Interviewer: The surface our antibody Fv covers is a patch of helices and connecting loop on a bacterial HTH arsR-type domain-containing protein. Numbering runs sequentially along each chain, not by an antibody scheme.

The target: MKFEKVDEMAMFYKVIGDPTRVKILYTLLEKEHNVSEIADALEMTPSAISHQLSRLKQFRLVKSKRVGKEIYYSLDDDHVLQIFNLTLEHLEHQ

The starting design: VH: EVQLVESGGGLVQPGGSLRLSCAASGYTLRGYALHWVRQAPGKGLEWVARVLVRFGEPSYNQKFKGRFTLSVDNSKNTAYLQMNSLRAEDTAVYYCARRFMEWWGQGTLVTVSS VL: DIQMTQSPSSLSASVGDRVTITCRSSQSLKIDPDNYVLHWYQQKPGKAPKLLIYTTSNLQSGVPSRFSGSGSGTDFTLTISSLQPEDFATYFCSQTQDLPYTFGQGTKVEIK

Folding the sequences together gives this model.
């Protein structure tokens, strides 16, 4: 059913449509970061950021990899990056 | 070693303007929040403003009615506090501080007097 | 705005004494692992404040273990278990739950 994609799209935008999650995605535009670095940038605790990253990962907006003892996050793919960049470009022309 | 060094304080007449600087070394401002806090002579501490440096997102204590503007120059690793329409009650030592105010500079004195 | 009220405003104590300073918020503070909420600072004359305790009870690196913090809701305490000569200073609490962030008026600890 094509309406399954409608609901998926609505949820995708709802997940992105949170100021904290937008800031997390913005932090990951230039490179991967661990939880502590993201937490420092937003002045939030690592626990709060970890919960947000789990939600973003569930919806395939970010992915993770282990580097030594640390877990690093990045945008899940180039489509996520392109969506974010197009949104920024649109808002900058206002 | 992490250091925050404030400068730009001095004597200014009421209605005047002054720009304070907070130069950071030992870390990169862009990775953290940066705060301005002031203390009038013999008085307590008063939070002025915060910026989430990576996002350029300032928040202000509304008490100052938009007279103060926080900005950052990432290329110089320096934050600024532009203070306009200064009043005698703005006389204070002004500190910059990192993150939830875990680390403080030495402060710079602003005196507003005729 | 959340107002922070400290008690007492000043106290006199001897080296070795147990000192307790209280901080009361005008609204309940939510102490949880997700937020940096309530902190304690030490300030000596002519110096910048120094963080002692963050988020109610966490000891900042390099701070002696004689300092401890506790509390919940609207009532919070800073305790110095055995006062040392270097502890004579003014102490402030602060809240960072809601903007504008606010500080207690301070508690001056003086030598008896």
């Amino acid at each position: 059913m094509k309406f399954e994609k409608v609901d998926e799209m609505a949820m995708f935008y709802k997940v992105i449509g949170d100021p904290t999650r937008v800031k997390i995605l913005y932090t990951l535009l230039e490179k991967e970061h661990n939880v502590s670095e993201i937490a420092d940038a937003l002045e939030m605790t690592p626990s709060a950021i970890s919960h947000q990253l789990s939600r973003l990962k569930q919806f395939r907006l970010v992915k993770s990899k282990r580097v030594g003892k640390e877990i690093y996050y990045s945008l899940d793919d180039d489509h996520v990056l392109q969506i974010f960049n197009l949104t920024l470009e649109h808002l900058e022309h206002q | 070693e992490v250091q925050l060094v404030e400068s730009g304080g001095g004597l200014v007449q009421p209605g005047g303007s002054l720009r304070l600087s907070c130069a950071a070394s030992g870390y990169t401002l862009r990775g953290y929040a940066l705060h301005w806090v002031r203390q009038a002579p013999g008085k307590g501490l008063e939070w002025v403003a915060r910026v989430l440096v990576r996002f350029g997102e300032p928040s202000y204590n509304q008490k100052f009615k938009g007279r103060f503007t926080l900005s950052v120059d990432n290329s110089k690793n320096t934050a600024y506090l532009q203070m306009n329409s200064l009043r005698a009650e703005d006389t204070a030592v002004y500190y910059c501080a990192r993150r939830f105010m875990e680390w403080w500079g030495q402060g710079t004195l602003v005196t507003v007097s005729s | 705005d959340i107002q922070m009220t400290q008690s007492p405003s000043s106290l006199s104590a001897s080296v070795g004494d147990r000192v307790t300073i209280t901080c009361r918020s005008s609204q309940s503070l939510k102490i949880d692992p997700d937020n940096y909420v309530l902190h304690w600072y030490q300030q000596k004359p002519g110096k910048a404040p120094k963080l002692l305790i963050y988020t109610t009870s966490n000891l900042q690196s390099g701070v002696p273990s004689r300092f401890s913090g506790s509390g919940s809701g609207t009532d919070f305490t800073l305790t110095i278990s055995s006062l040392q000569p270097e502890d004579f200073a003014t102490y402030f609490c602060s809240q960072t739950q809601d903007l504008p962030y606010t500080f207690g008026q301070g508690t001056k600890v003086e030598i008896k």

How do they meet?

Designer: The heavy chain surrounds target D40 to E43 and reaches K23, Y26, T27 and E30. The light chain covers target M44, T45 and A48. Every structure and binding effect here is inferred by computation, not observed.

Interviewer: In the first round, does heavy-chain F55T with light-chain P33S make the binder less sticky?

Designer: Yes, it is predicted to be far less sticky. Heavy-chain F55 lies against target K23, Y26 and L42, while the light-chain P33 backbone hydrogen-bonds to target T45. Threonine may be too small to replace the ring, but the variant has no reliable pose to inspect.

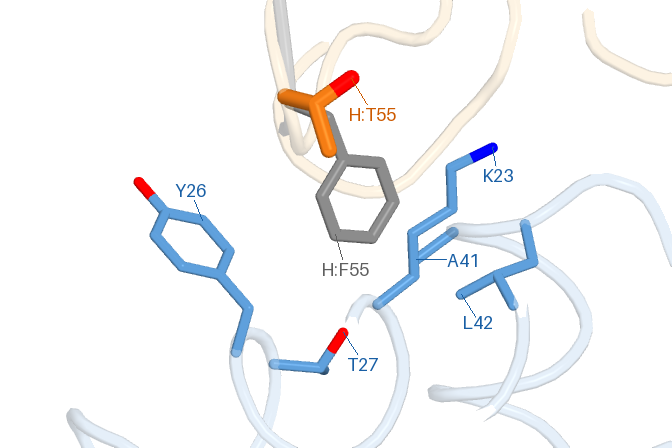
Heavy-chain F55T overlaid on the earlier pose near target K23, Y26 and L42, with the old side chain gray, the new orange and target residues blue. These views use one predicted model apiece and draw its polar contacts as dashes; the text follows the consensus of the predictions, so the two can differ.

Interviewer: Does heavy-chain A33H/F55Y with light-chain P33Q compromise binding relative to the parent sequence, our best so far?

Designer: Yes, severely in the prediction, and its placement is uncertain. Heavy-chain A33 sits against target E43, where histidine might crowd, and tyrosine brings a hydroxyl to a largely nonpolar patch. Any of the three edits could be responsible.

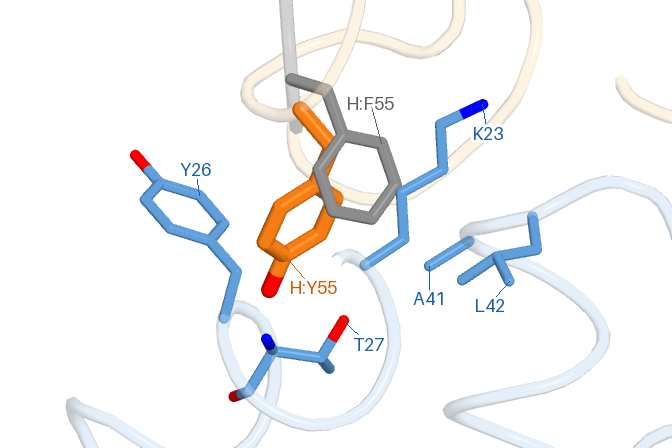
Heavy-chain F55Y overlaid on the earlier pose near target K23, Y26 and L42.

Interviewer: Is heavy-chain Y32P with light-chain P33A/D34T likely to strengthen binding?

Designer: No, expect much weaker binding. Heavy-chain Y32 rests on target D40, and light-chain D34 on target A48. Adding one proline and removing another could reshape both loops, though no dependable complex emerges to show it.

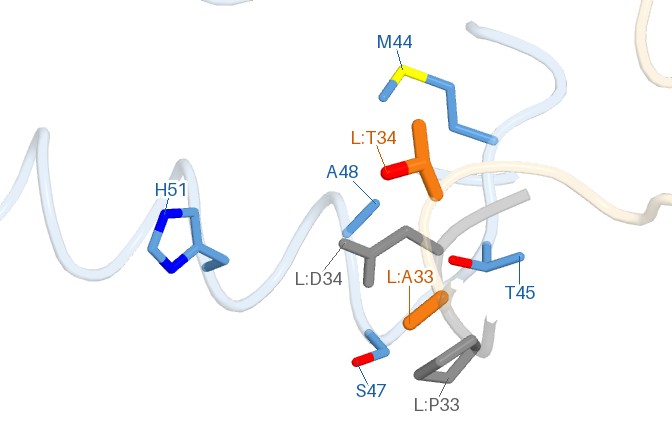
Light-chain P33A/D34T beside target T45, S47 and A48.

Interviewer: Does heavy-chain Y32G/F55W cost stickiness?

Designer: Yes, the predicted loss is large, with no settled pose. Glycine removes the ring against target D40, and tryptophan may be too bulky beside target Y26 and L42.

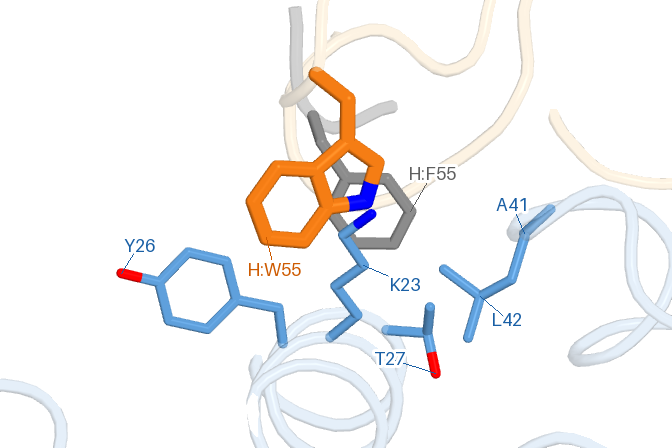
Heavy-chain F55W beside target K23, Y26 and L42.

Interviewer: Does heavy-chain Y32F/R99I with light-chain Y36F compromise binding?

Designer: Yes, modelled binding is weaker. Both phenylalanines keep the tyrosines' packing, but isoleucine gives up the salt bridge to target D40 and only grazes D40 and E43. Heavy-chain R30 and R54 also lose their bridges to target E30. The cost may come from losing charge pairs without gaining packing.

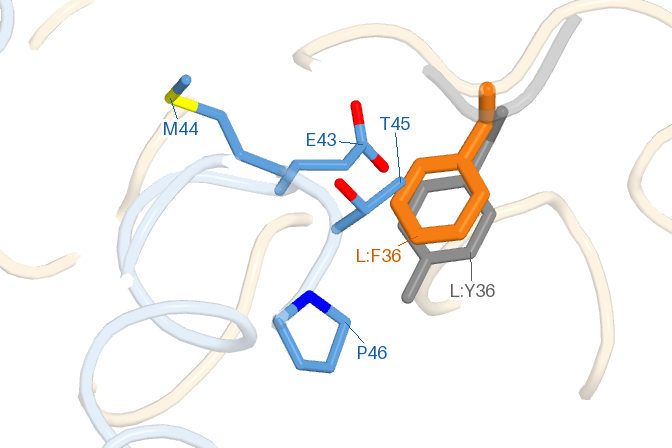
Light-chain Y36F beside target M44 and T45.

Interviewer: Is heavy-chain L52I with light-chain D34N likely to tighten binding?

Designer: No, the prediction is far weaker, and the binder cannot be placed reliably. Heavy-chain L52 meets target L42, and light-chain D34 meets target A48. Altered branching or lost charge might matter, but those contacts don't explain so large a drop.

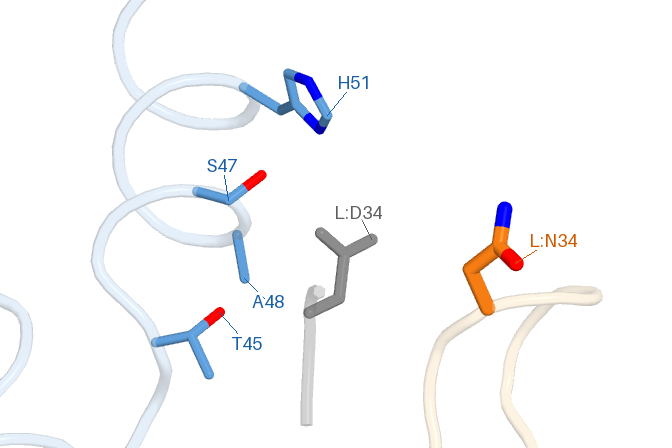
Light-chain D34N overlaid on the earlier pose near target S47 and A48.

Interviewer: With heavy-chain A33V/R99V and light-chain Y36M, is the binder less sticky?

Designer: Yes, much less, as computed. The edits add bulk beside target E43, remove the charge paired with target D40, and take a ring off target M44 and T45. The new contacts are too uncertain to interpret.

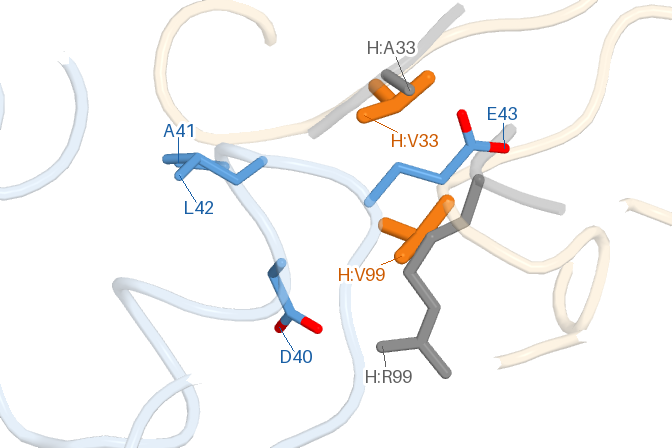
Heavy-chain A33V/R99V beside target D40 and E43.

Interviewer: Does heavy-chain G31W with light-chain D34M compromise binding?

Designer: Yes, predicted binding falls. Methionine keeps target A48, reaches H51 and makes a backbone hydrogen bond to T45. Tryptophan touches target H33, but the glycine's backbone bond to target A41 disappears. That bond may be worth more than the added contacts.

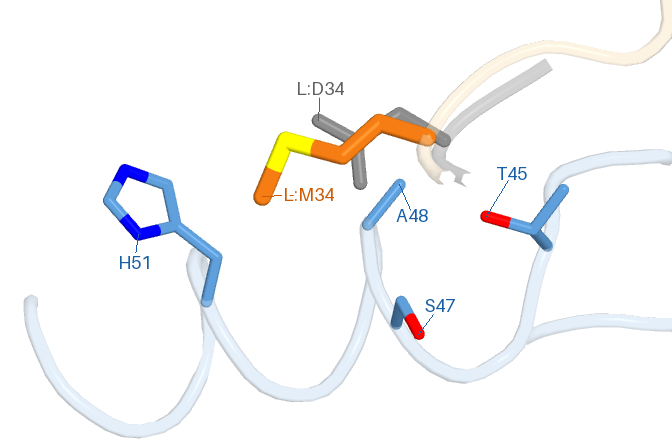
Light-chain D34M beside target T45, A48 and H51.

Interviewer: Is heavy-chain R54M/R99V with light-chain V37M likely to strengthen binding?

Designer: Yes, it is predicted to, and this becomes the parent sequence. Heavy-chain M54 keeps target T27 and trades the E30 salt bridge for packing against Y26 and A41. Heavy-chain V99 exchanges the target D40 bridge for contact with E43. Light-chain M37 newly reaches target T45, and heavy-chain F100 gains target M44, although heavy-chain R30 loses its bridge. Close packing plausibly repays the lost charge pairs. Heavy-chain R99V also appears in an earlier losing round, so its company matters.

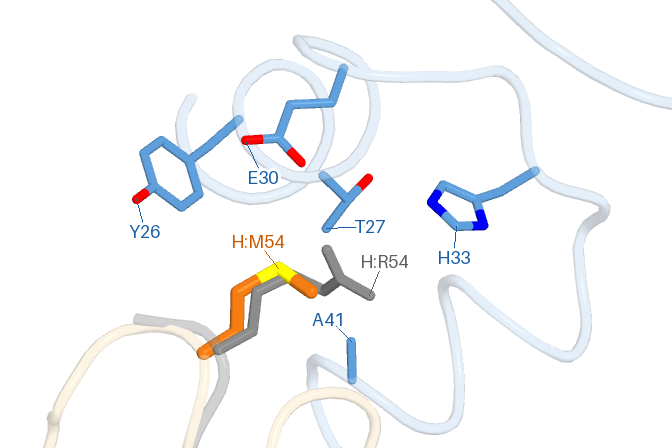
Heavy-chain R54M beside target Y26, T27, E30 and A41.

Interviewer: Does heavy-chain G31K/R50P/F100D leave it less sticky?

Designer: Yes, far less by prediction, with no trustworthy pose. In the parent sequence, heavy-chain G31 bonds to target A41, while heavy-chain R50 and F100 hold target E43. The edits remove that glutamate's positive partner and put an acid nearby, which probably repels it.

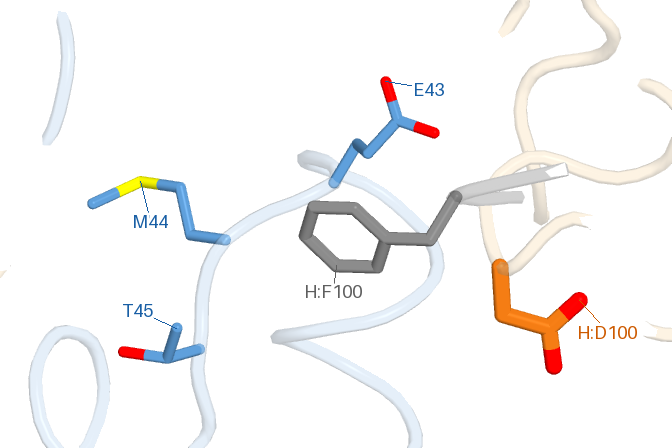
Heavy-chain F100D overlaid on the earlier pose near target E43 and M44.

Interviewer: Does heavy-chain M101L with light-chain P33Y compromise binding?

Designer: No, it is a predicted improvement, and both edits carry forward. Light-chain P33 by now has no stable contact, whereas tyrosine lies across target S47, A48 and H51. Heavy-chain M101 only brushes target E43, and leucine makes no lasting contact. Elsewhere, heavy-chain A33 gains a backbone bond to target D40, light-chain D34 bonds to target S47, and light-chain Y101 meets target E43. The broad ring covering that helix is the likelier contributor, though neither edit appears alone.

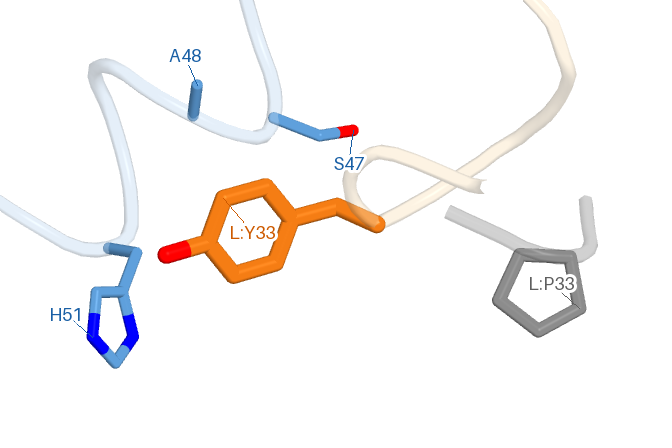
Light-chain P33Y near target S47, A48 and H51, with the old binder overlaid on the new pose.

Interviewer: Is heavy-chain M54I/V99R with light-chain D98E likely to improve binding?

Designer: No, it is expected to weaken it. Isoleucine keeps target T27 but loses Y26 and A41. Arginine restores the bridge to target D40, and light-chain position 98 stays out of steady contact. This suggests that methionine's longer reach outweighs the recovered bridge.

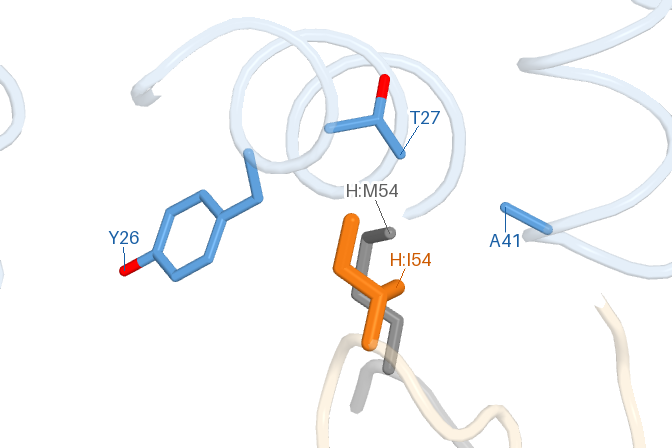
Heavy-chain M54I beside target Y26, T27 and A41.

Interviewer: With heavy-chain P58I and light-chain I31D/D98E, does it become less sticky?

Designer: No, it is modelled as stickier, so all three join the parent sequence. None of the old residues steadily contacts the target, and among the new ones only light-chain D31 grazes it, at T45. Heavy-chain F55 gains target T27, while light-chain D34 loses its bond to target S47. The loops may settle differently, but the contacts leave this gain largely unexplained.

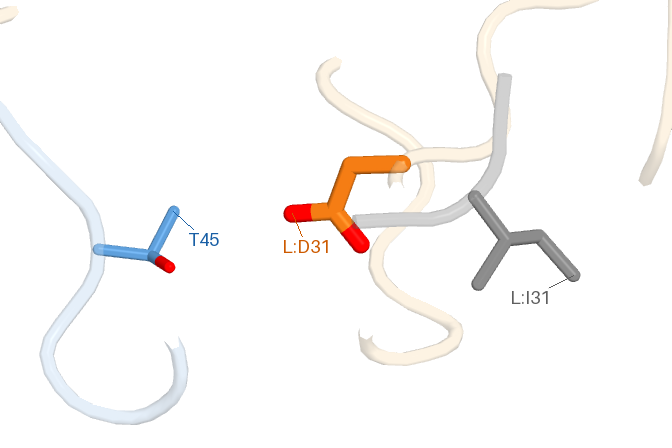
Light-chain I31D beside target T45.

Interviewer: Does heavy-chain G31F/F55S with light-chain Y33V compromise binding?

Designer: Yes, computed binding drops sharply, and the pose is unresolved. The rings over target Y26 and H51 both go, as does the glycine bonded to target A41. Serine and valine probably cannot cover the same surfaces.

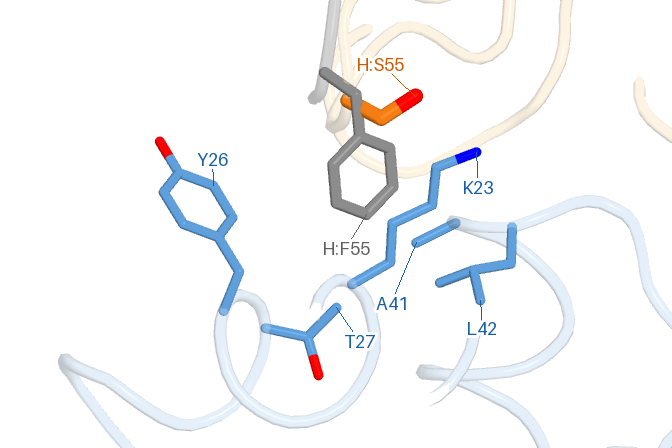
Heavy-chain F55S overlaid on the earlier pose near target K23, Y26 and L42.

Interviewer: Is heavy-chain Y32T with light-chain Y33T/Y101I likely to bind more strongly?

Designer: No, predicted binding weakens. Heavy-chain T32 only skims target D40 and A41. Light-chain T33 bonds to target S47 but loses H51, and light-chain I101 lets go of target E43. Heavy-chain A33 loses its bond to target D40, and heavy-chain V99 its contact with target E43. New links from heavy-chain R98 to target D40 and light-chain N35 to target T45 apparently fail to compensate.

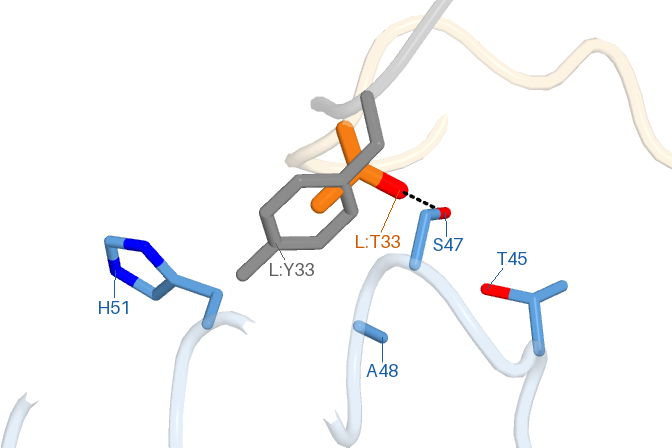
Light-chain Y33T beside target S47, A48 and H51.

Interviewer: Does heavy-chain E57R with light-chain N35F reduce stickiness?

Designer: Yes, greatly in the prediction, leaving no credible pose. Heavy-chain E57 pairs with target K23, so arginine probably sets like charges together. Light-chain N35 lightly touches target T45 and S47, where phenylalanine may not fit.

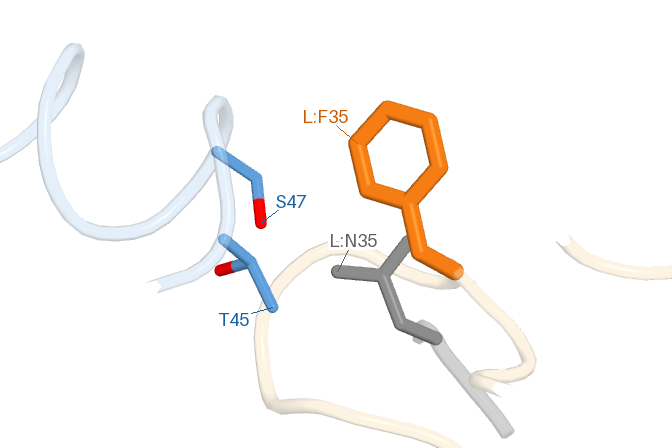
Light-chain N35F beside target T45 and S47.

Interviewer: Which design comes out best overall?

Designer: The one carrying heavy-chain R54M/P58I/R99V/M101L and light-chain I31D/P33Y/V37M/D98E. It is predicted to bind far better than the start, with a confidently modelled interface.

Its sequence: VH: EVQLVESGGGLVQPGGSLRLSCAASGYTLRGYALHWVRQAPGKGLEWVARVLVMFGEISYNQKFKGRFTLSVDNSKNTAYLQMNSLRAEDTAVYYCARVFLEWWGQGTLVTVSS VL: DIQMTQSPSSLSASVGDRVTITCRSSQSLKDDYDNYMLHWYQQKPGKAPKLLIYTTSNLQSGVPSRFSGSGSGTDFTLTISSLQPEDFATYFCSQTQELPYTFGQGTKVEIK

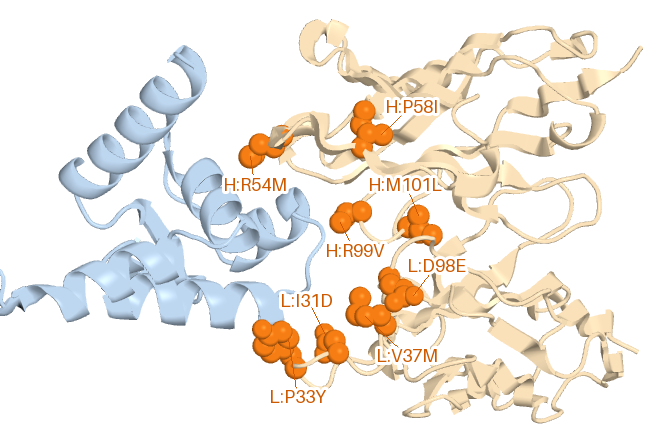
The whole final complex, with the target pale blue, the binder pale orange and side chains that differ from the start as orange spheres.

Interviewer: So what does this target want from a binder?

Designer: The predictions favor a polar center flanked by close packing, though grouped edits make each preference an inference. Target E43 takes a salt bridge from heavy-chain R50 and hydrogen bonds from heavy-chain H35, light-chain Y101 and the heavy-chain F100 backbone. Small heavy-chain G31 and A33 pair with the target backbone at A41 and D40, with heavy-chain Y32 and V99 packed alongside.

On one flank, the target's Y26, T27, A41 and L42 patch suits flexible or flat nonpolar side chains, supplied by heavy-chain L52, M54 and F55, while acidic heavy-chain E57 meets target K23. On the other, the favored arrangement has an aromatic at light-chain 33 over target S47, A48 and H51, and methionine at light-chain 37 against target T45.

The predictions disfavor shrinking the interface rings, enlarging heavy-chain 31 or 33, facing target K23 or E43 with a like charge, and giving up salt bridges with no packing in return.